The target is a MarR family winged helix-turn-helix transcriptional regulator from Maricaulis, and the sequence used may represent only one domain of it. The site is largely helical and combines hydrophobic side chains with several acidic ones. The binder is a 118-residue nanobody (VHH).

Target sequence: MSDIPHFDGRAAFLLRTQRFMDRLTEQLDRALAARGLSITVQQAGCVQALFHAGPASLARLAAELGISHQLVSHRINGLVRLGHVETSPDPQDARKRVVSLTVSGRDQAECLQPFLDGLDAAYADLFSEIGVDLNTAVEAATQGLSTRPVLDRMSGVLAAPV

Starting nanobody: QVQLVETGGGLVQPGGSLKLSCAASGSISGIDSMGWYRQAPGKQRELVATMFSDGSIISEDSVKGRFTISRDNAKNTVYLQMNSLKPEDTAVYYCNAVNASFLYRYYWGQGTQVTVSS

Residues are numbered sequentially along each chain, not by an antibody scheme. All structures are computer models, and every effect on binding is predicted from them rather than measured. Each mutant is made from, and compared with, the working design, meaning the best nanobody so far.

## Mutant 1: Asp54Met

Asp54, in CDR2, has no stable contact with the target. Predicted affinity following Asp54Met turns out essentially unchanged. Met54 rests against target Thr142, but binder Leu47 loses its contact with target Arg60, so the two effects may cancel. The mutation is not kept.

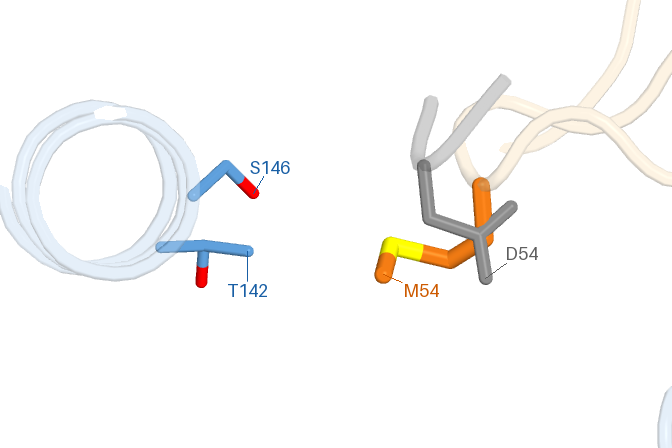
Asp54Met with target Thr142 and Ser146, showing the old side chain in gray, the new one in orange and target residues in blue. Each close-up shows one of several predicted models, with close polar atoms joined by dashes; the text follows the consensus of the predictions, so the two can differ.

## Mutant 2: Asp54Asn

Asp54Asn removes the charge from the same unengaged residue while preserving its size. This binder is expected to bind about as avidly as the working design, which stays as it is. Asn54 also finds no lasting partner, suggesting that charge here matters little.

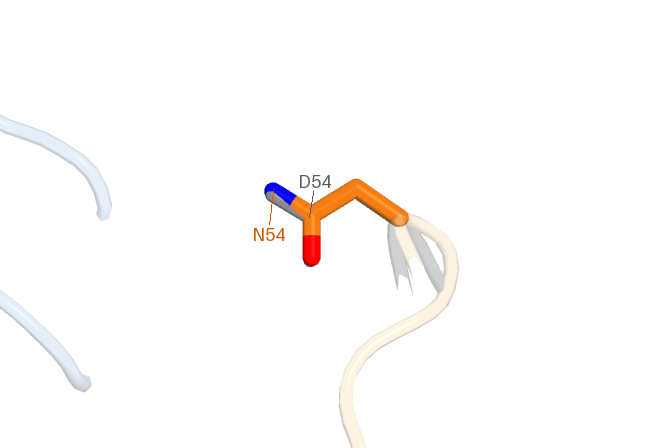
Asp54Asn, with the old binder superposed on the new pose and no target residue near enough to draw.

## Mutant 3: Ser59Trp

Ser59Trp puts a bulky ring on a CDR2 position that only grazes target Arg60. The mutant is classified computationally as affinity-neutral and is not kept. Trp59 makes no stable contact, so its added surface probably goes unused. Elsewhere, binder Tyr104 stops packing against target Gln48.

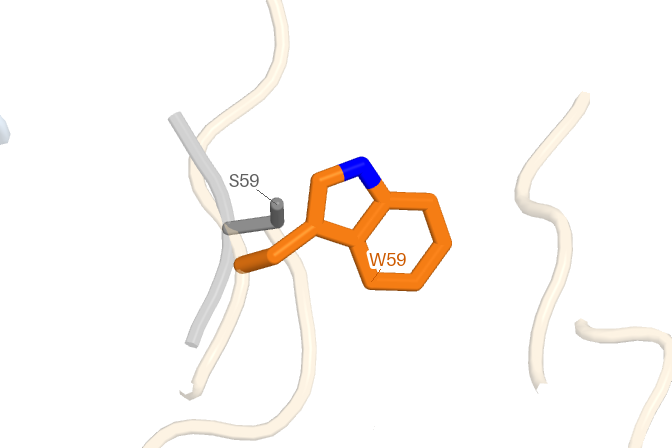
Ser59Trp, with no target residue near enough to draw.

## Mutant 4: Phe52Leu and Tyr104Asn

Phe52 in CDR2 lies against target Glu64. Tyr104 in CDR3 contacts target Gly45, Gln48 and Leu65, hydrogen bonding to the Leu65 backbone and, through its own backbone, to Gln48. In silico, Phe52Leu with Tyr104Asn looks like a major downgrade and is discarded. The binder can no longer be placed reliably. Loss of aromatic packing is a plausible cause, though neither mutation is isolated.

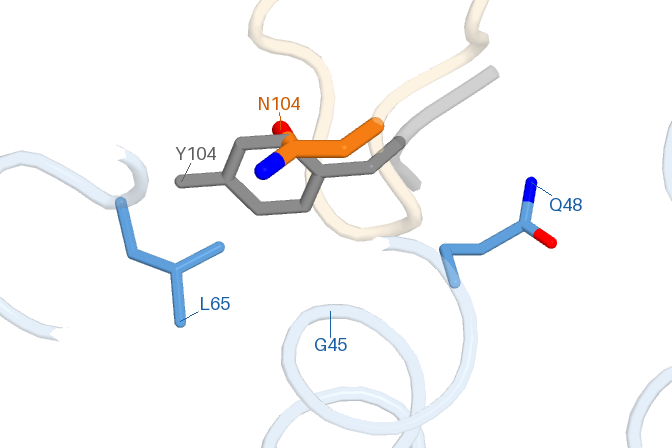
Tyr104Asn with target Gly45, Gln48 and Leu65.

## Mutant 5: Ser29Gln and Ile58Gln

Ser29 in CDR1 touches target Thr136, and Ile58 in CDR2 covers target Ala63 and Glu64. With glutamine at both positions, the binder's modelled hold is weaker, and the pair is dropped. Gln29 only brushes Thr136, Gln58 retains Ala63 alone, and binder Leu47 leaves target Arg60. The longer polar side chains appear to fit less closely, although either could be responsible.

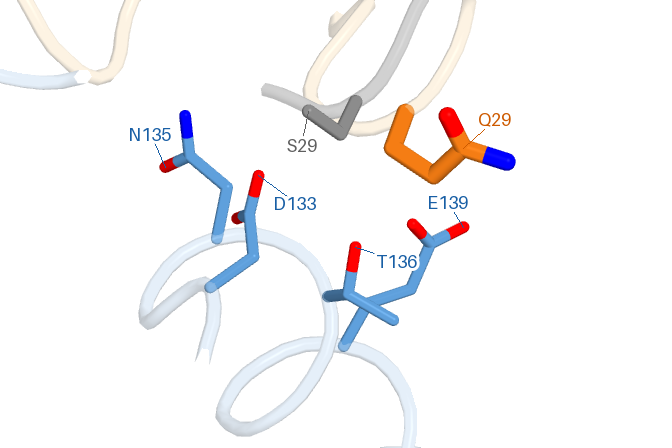
Ser29Gln with target Asp133, Asn135, Thr136 and Glu139.

## Mutant 6: Asn99Thr

Asn99, in CDR3, makes only marginal contact with target Asn135. The predicted consequence of Asn99Thr for complex formation is a large loss, so asparagine stays. No dependable binding geometry emerges. The original contact does not explain so large an effect; a β-branched residue may distort the loop.

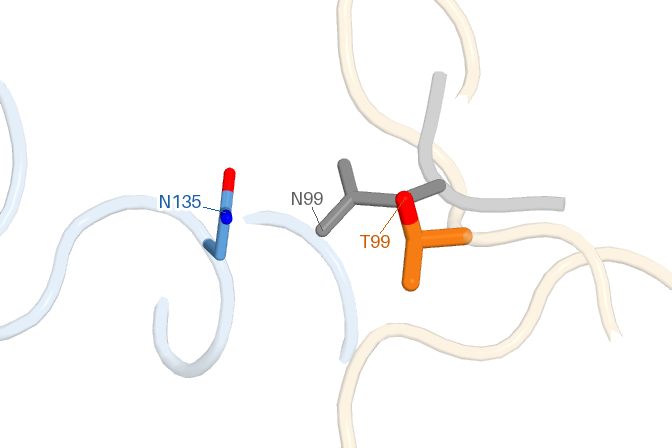
Asn99Thr with target Asn135.

## Mutant 7: Leu103Gly and Tyr104Arg

Leu103 in CDR3 sits among target Val41, Ala44, Phe115, Leu116 and Leu119, while its neighbor Tyr104 meets target Gly45, Gln48 and Leu65. Computed affinity following Leu103Gly and Tyr104Arg turns out lower, and neither is kept. Gly103 offers only a backbone hydrogen bond to Gln48. Arg104 still touches Gly45 and Leu65, keeps the backbone bond to Gln48 and bonds to the backbone of target Glu64. Vacating the hydrophobic patch probably contributes, but the two effects cannot be separated.

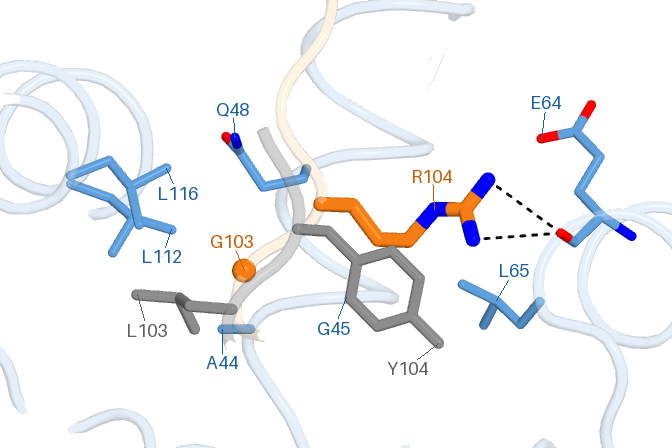
Leu103Gly and Tyr104Arg with target Ala44, Gly45, Gln48, Glu64, Leu65, Leu112 and Leu116.

## Mutant 8: Arg105Ser

Arg105 in CDR3 forms salt bridges with target Asp117 and Asp120, lies along target Leu116 and hydrogen bonds to that residue's backbone. The binder with Arg105Ser is expected to bind far less avidly than the working design and is set aside. Its placement becomes uncertain, probably because a short, neutral serine cannot engage the acidic pair.

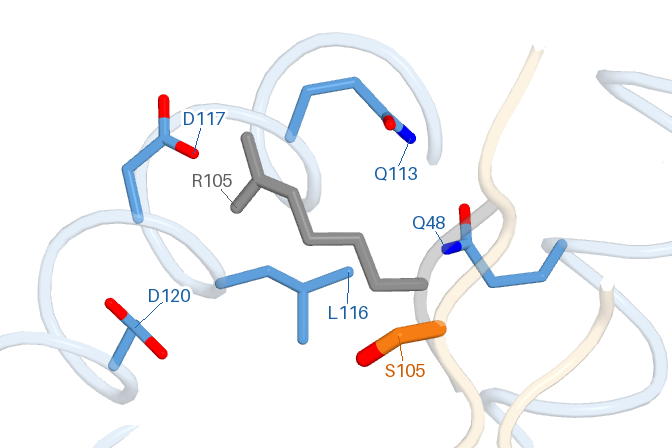
Arg105Ser with target Gln48, Gln113, Leu116, Asp117 and Asp120.

## Mutant 9: Arg105Ile

Arg105Ile replaces the same salt-bridging arginine with a branched hydrocarbon. The prediction classifies this mutant as strongly affinity-reducing, and arginine is retained. Again no reliable pose is found. Since neither a small polar residue nor a hydrophobic one substitutes, the position likely depends on positive charge and reach.

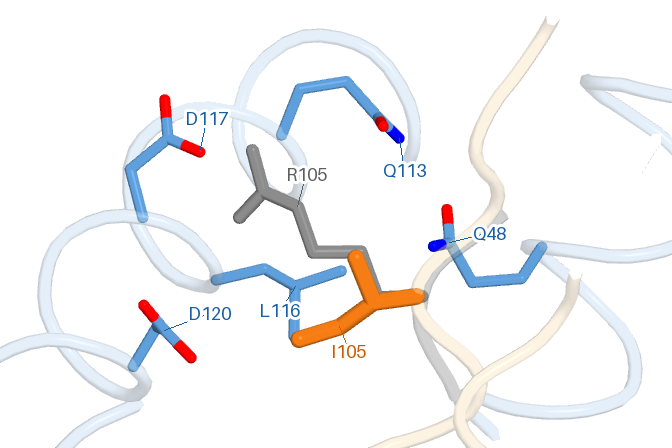
Arg105Ile with target Gln48, Gln113, Leu116, Asp117 and Asp120.

## Mutant 10: Gly30Asp and Phe102Glu

Gly30 in CDR1 skims target Asn135 and Glu139, and Phe102 in CDR3 nestles against target Met21, Leu24 and Tyr123. Checked in silico, Gly30Asp with Phe102Glu looks like a severe downgrade and is not carried forward. The complex has no well-defined arrangement. Adding two carboxylates near an acidic surface may be unfavorable, but this mutant alone cannot apportion the loss.

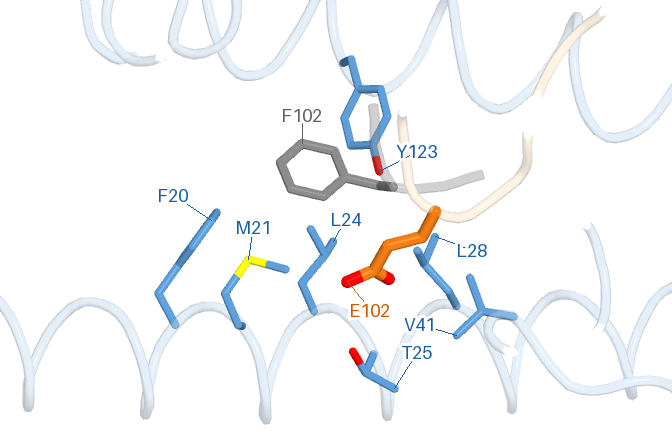
Phe102Glu with target Phe20, Met21, Leu24, Thr25, Leu28, Val41 and Tyr123.

## Mutant 11: Ile31Phe and Tyr107Phe

Ile31 in CDR1 lightly touches target Glu139, as Tyr107 in CDR3 does target Asp120. In the double phenylalanine variant, the binder's predicted hold is weaker, so the working design stands. Neither new ring contacts the target consistently. Such faint original contacts hardly explain the result, which may instead reflect altered loop support.

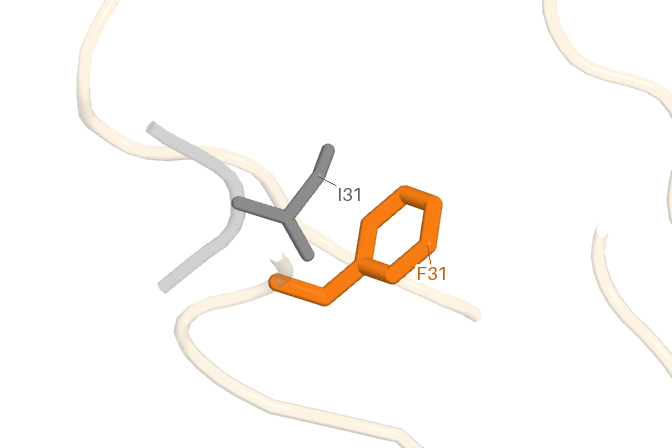
Ile31Phe, with no target residue near enough to draw.

## Mutant 12: Phe52Tyr

Phe52Tyr adds a hydroxyl to the CDR2 ring that rests on target Glu64. The computed consequence for complex formation is a loss, and the mutation is dropped. The binder's position is too uncertain to reveal a cause, though a hydroxyl on a rigid ring may be hard to accommodate here.

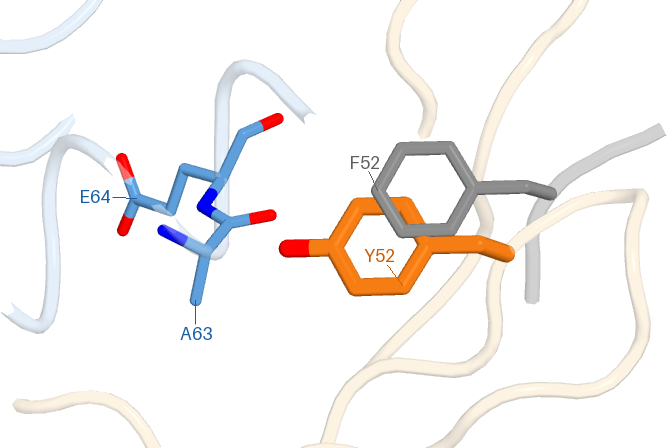
Phe52Tyr with target Ala63 and Glu64.

## Mutant 13: Phe102Glu

Phe102Glu, now alone, removes the ring that contacts target Met21, Leu24 and Tyr123. Predicted affinity turns out higher, and this mutant becomes the working design. The contacts do not explain the gain, because Glu102 gives up hydrophobic packing and approaches the like-charged target Asp120. The result does implicate Gly30Asp in the loss of mutant 10, at least alongside Glu102, perhaps through repulsion from target Glu139 or reduced backbone freedom.

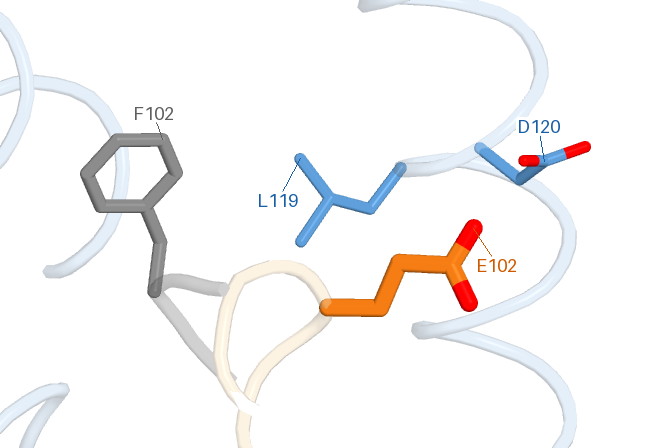
Phe102Glu with target Leu119 and Asp120, the old binder superposed on the new pose.

## Mutant 14: Ser53Asn and Tyr104Phe

Ser53 in CDR2 has no stable partner, whereas Tyr104 lies against target Gly45, Gln48 and Leu65 and bonds to the Leu65 backbone. The binder with Ser53Asn and Tyr104Phe is expected to bind more avidly than the working design and replaces it. Asn53 packs against target Glu139 and hydrogen bonds to it. Phe104 loses the bond to Leu65 but preserves the packing and the backbone bond to Gln48. Hydrogen bonds also appear from binder Ser29 to target Asp133 and from binder Ser101 to target Tyr123 and Asn135. This wider polar network may underlie the gain, which belongs to the pair.

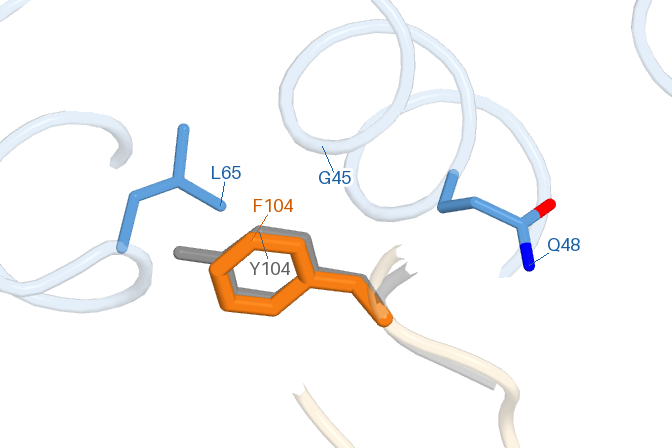
Tyr104Phe with target Gly45, Gln48 and Leu65.

## Mutant 15: Tyr106Ser

Tyr106Ser removes a CDR3 ring that spans target Gln48, Ala49 and His52. The mutant is classified by computation as strongly affinity-reducing and is discarded. No convincing pose remains, suggesting that serine is too small to replace the ring's broad contact with this helix.

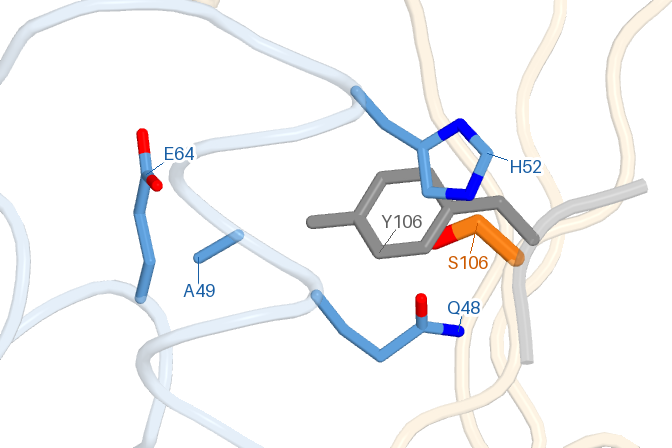
Tyr106Ser with target Gln48, Ala49, His52 and Glu64.

## Mutant 16: Phe52Arg and Asn53Tyr

In CDR2, Phe52 leans on target Glu64 and Asn53 bonds to target Glu139. In silico, Phe52Arg with Asn53Tyr looks roughly neutral, and the working design is unchanged. Arg52 touches target Gly66, Tyr53 has no lasting contact, and the bonds from binder Ser29 and Ser101 to target Asp133 and Asn135 disappear. Positive charge near an acidic surface might offset these losses, although no new salt bridge is seen.

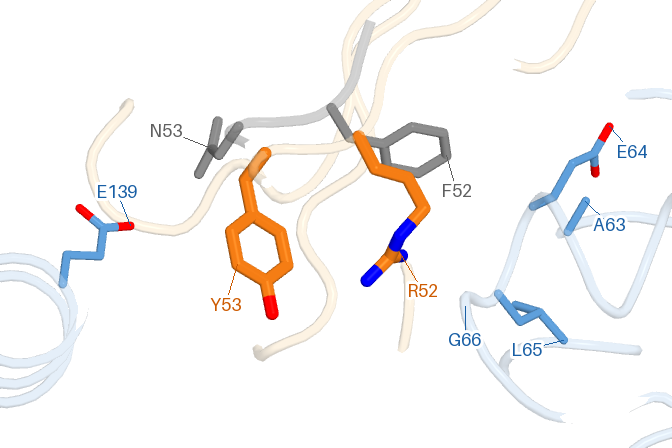
Phe52Arg and Asn53Tyr with target Ala63, Glu64, Leu65, Gly66 and Glu139.

## Mutant 17: Phe104His

Phe104His places a smaller, more polar ring at the CDR3 position facing target Gly45, Gln48 and Leu65. In this variant the binder's modelled hold is stronger, and it becomes the working design. His104 keeps the same packing partners and the backbone bond to Gln48, so the contacts do not account for the gain. Imidazole may simply suit this partly polar surface better.

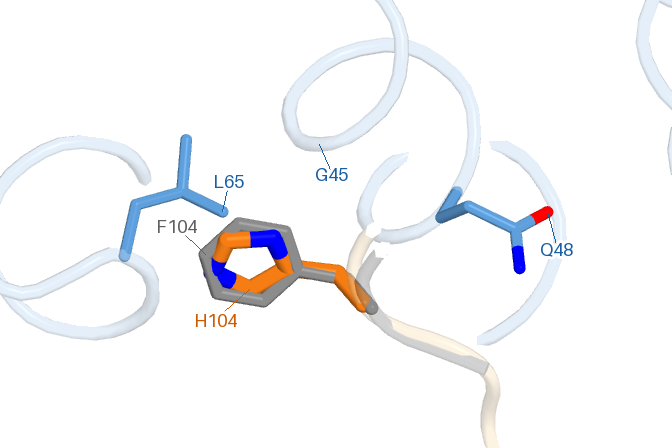
Phe104His with target Gly45, Gln48 and Leu65.

## Final design

The best design overall is mutant 17, which differs from the start by Ser53Asn, Phe102Glu and Tyr104His. It is predicted to bind far better than the starting nanobody, with moderate confidence in the modelled interface.

Final sequence: QVQLVETGGGLVQPGGSLKLSCAASGSISGIDSMGWYRQAPGKQRELVATMFNDGSIISEDSVKGRFTISRDNAKNTVYLQMNSLKPEDTAVYYCNAVNASELHRYYWGQGTQVTVSS

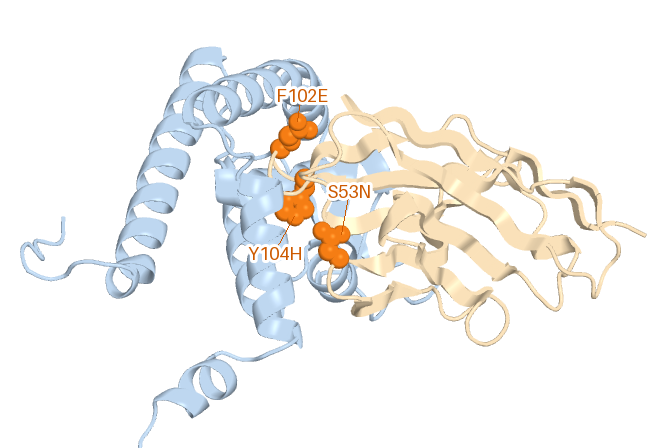
The final complex, with the target in pale blue, the binder in pale orange and the side chains that differ from the start as orange spheres.

The predictions favor an interface carried by binder residues 103 to 106 of CDR3. Position 105 calls for arginine, which reaches target Asp117, and position 106 for a large ring against target Gln48, Ala49 and His52. Leucine at 103 covers the target's hydrophobic patch around Val41 and Leu116, although it is never mutated alone. A ring suits position 104, with histidine the best tried. Glutamate is preferred to phenylalanine at 102, for reasons that remain unclear.

Around this core, the favored binder has Asn53 bonding to target Glu139, Ser29 bonding to target Asp133, and Phe52 and Ile58 resting on target Glu64 and Ala63. The models argue against serine or isoleucine at binder position 105, serine at 106, threonine at 99, tyrosine at 52 and probably aspartate at 30. The substitutions tried at 54 and 59 bring no predicted benefit.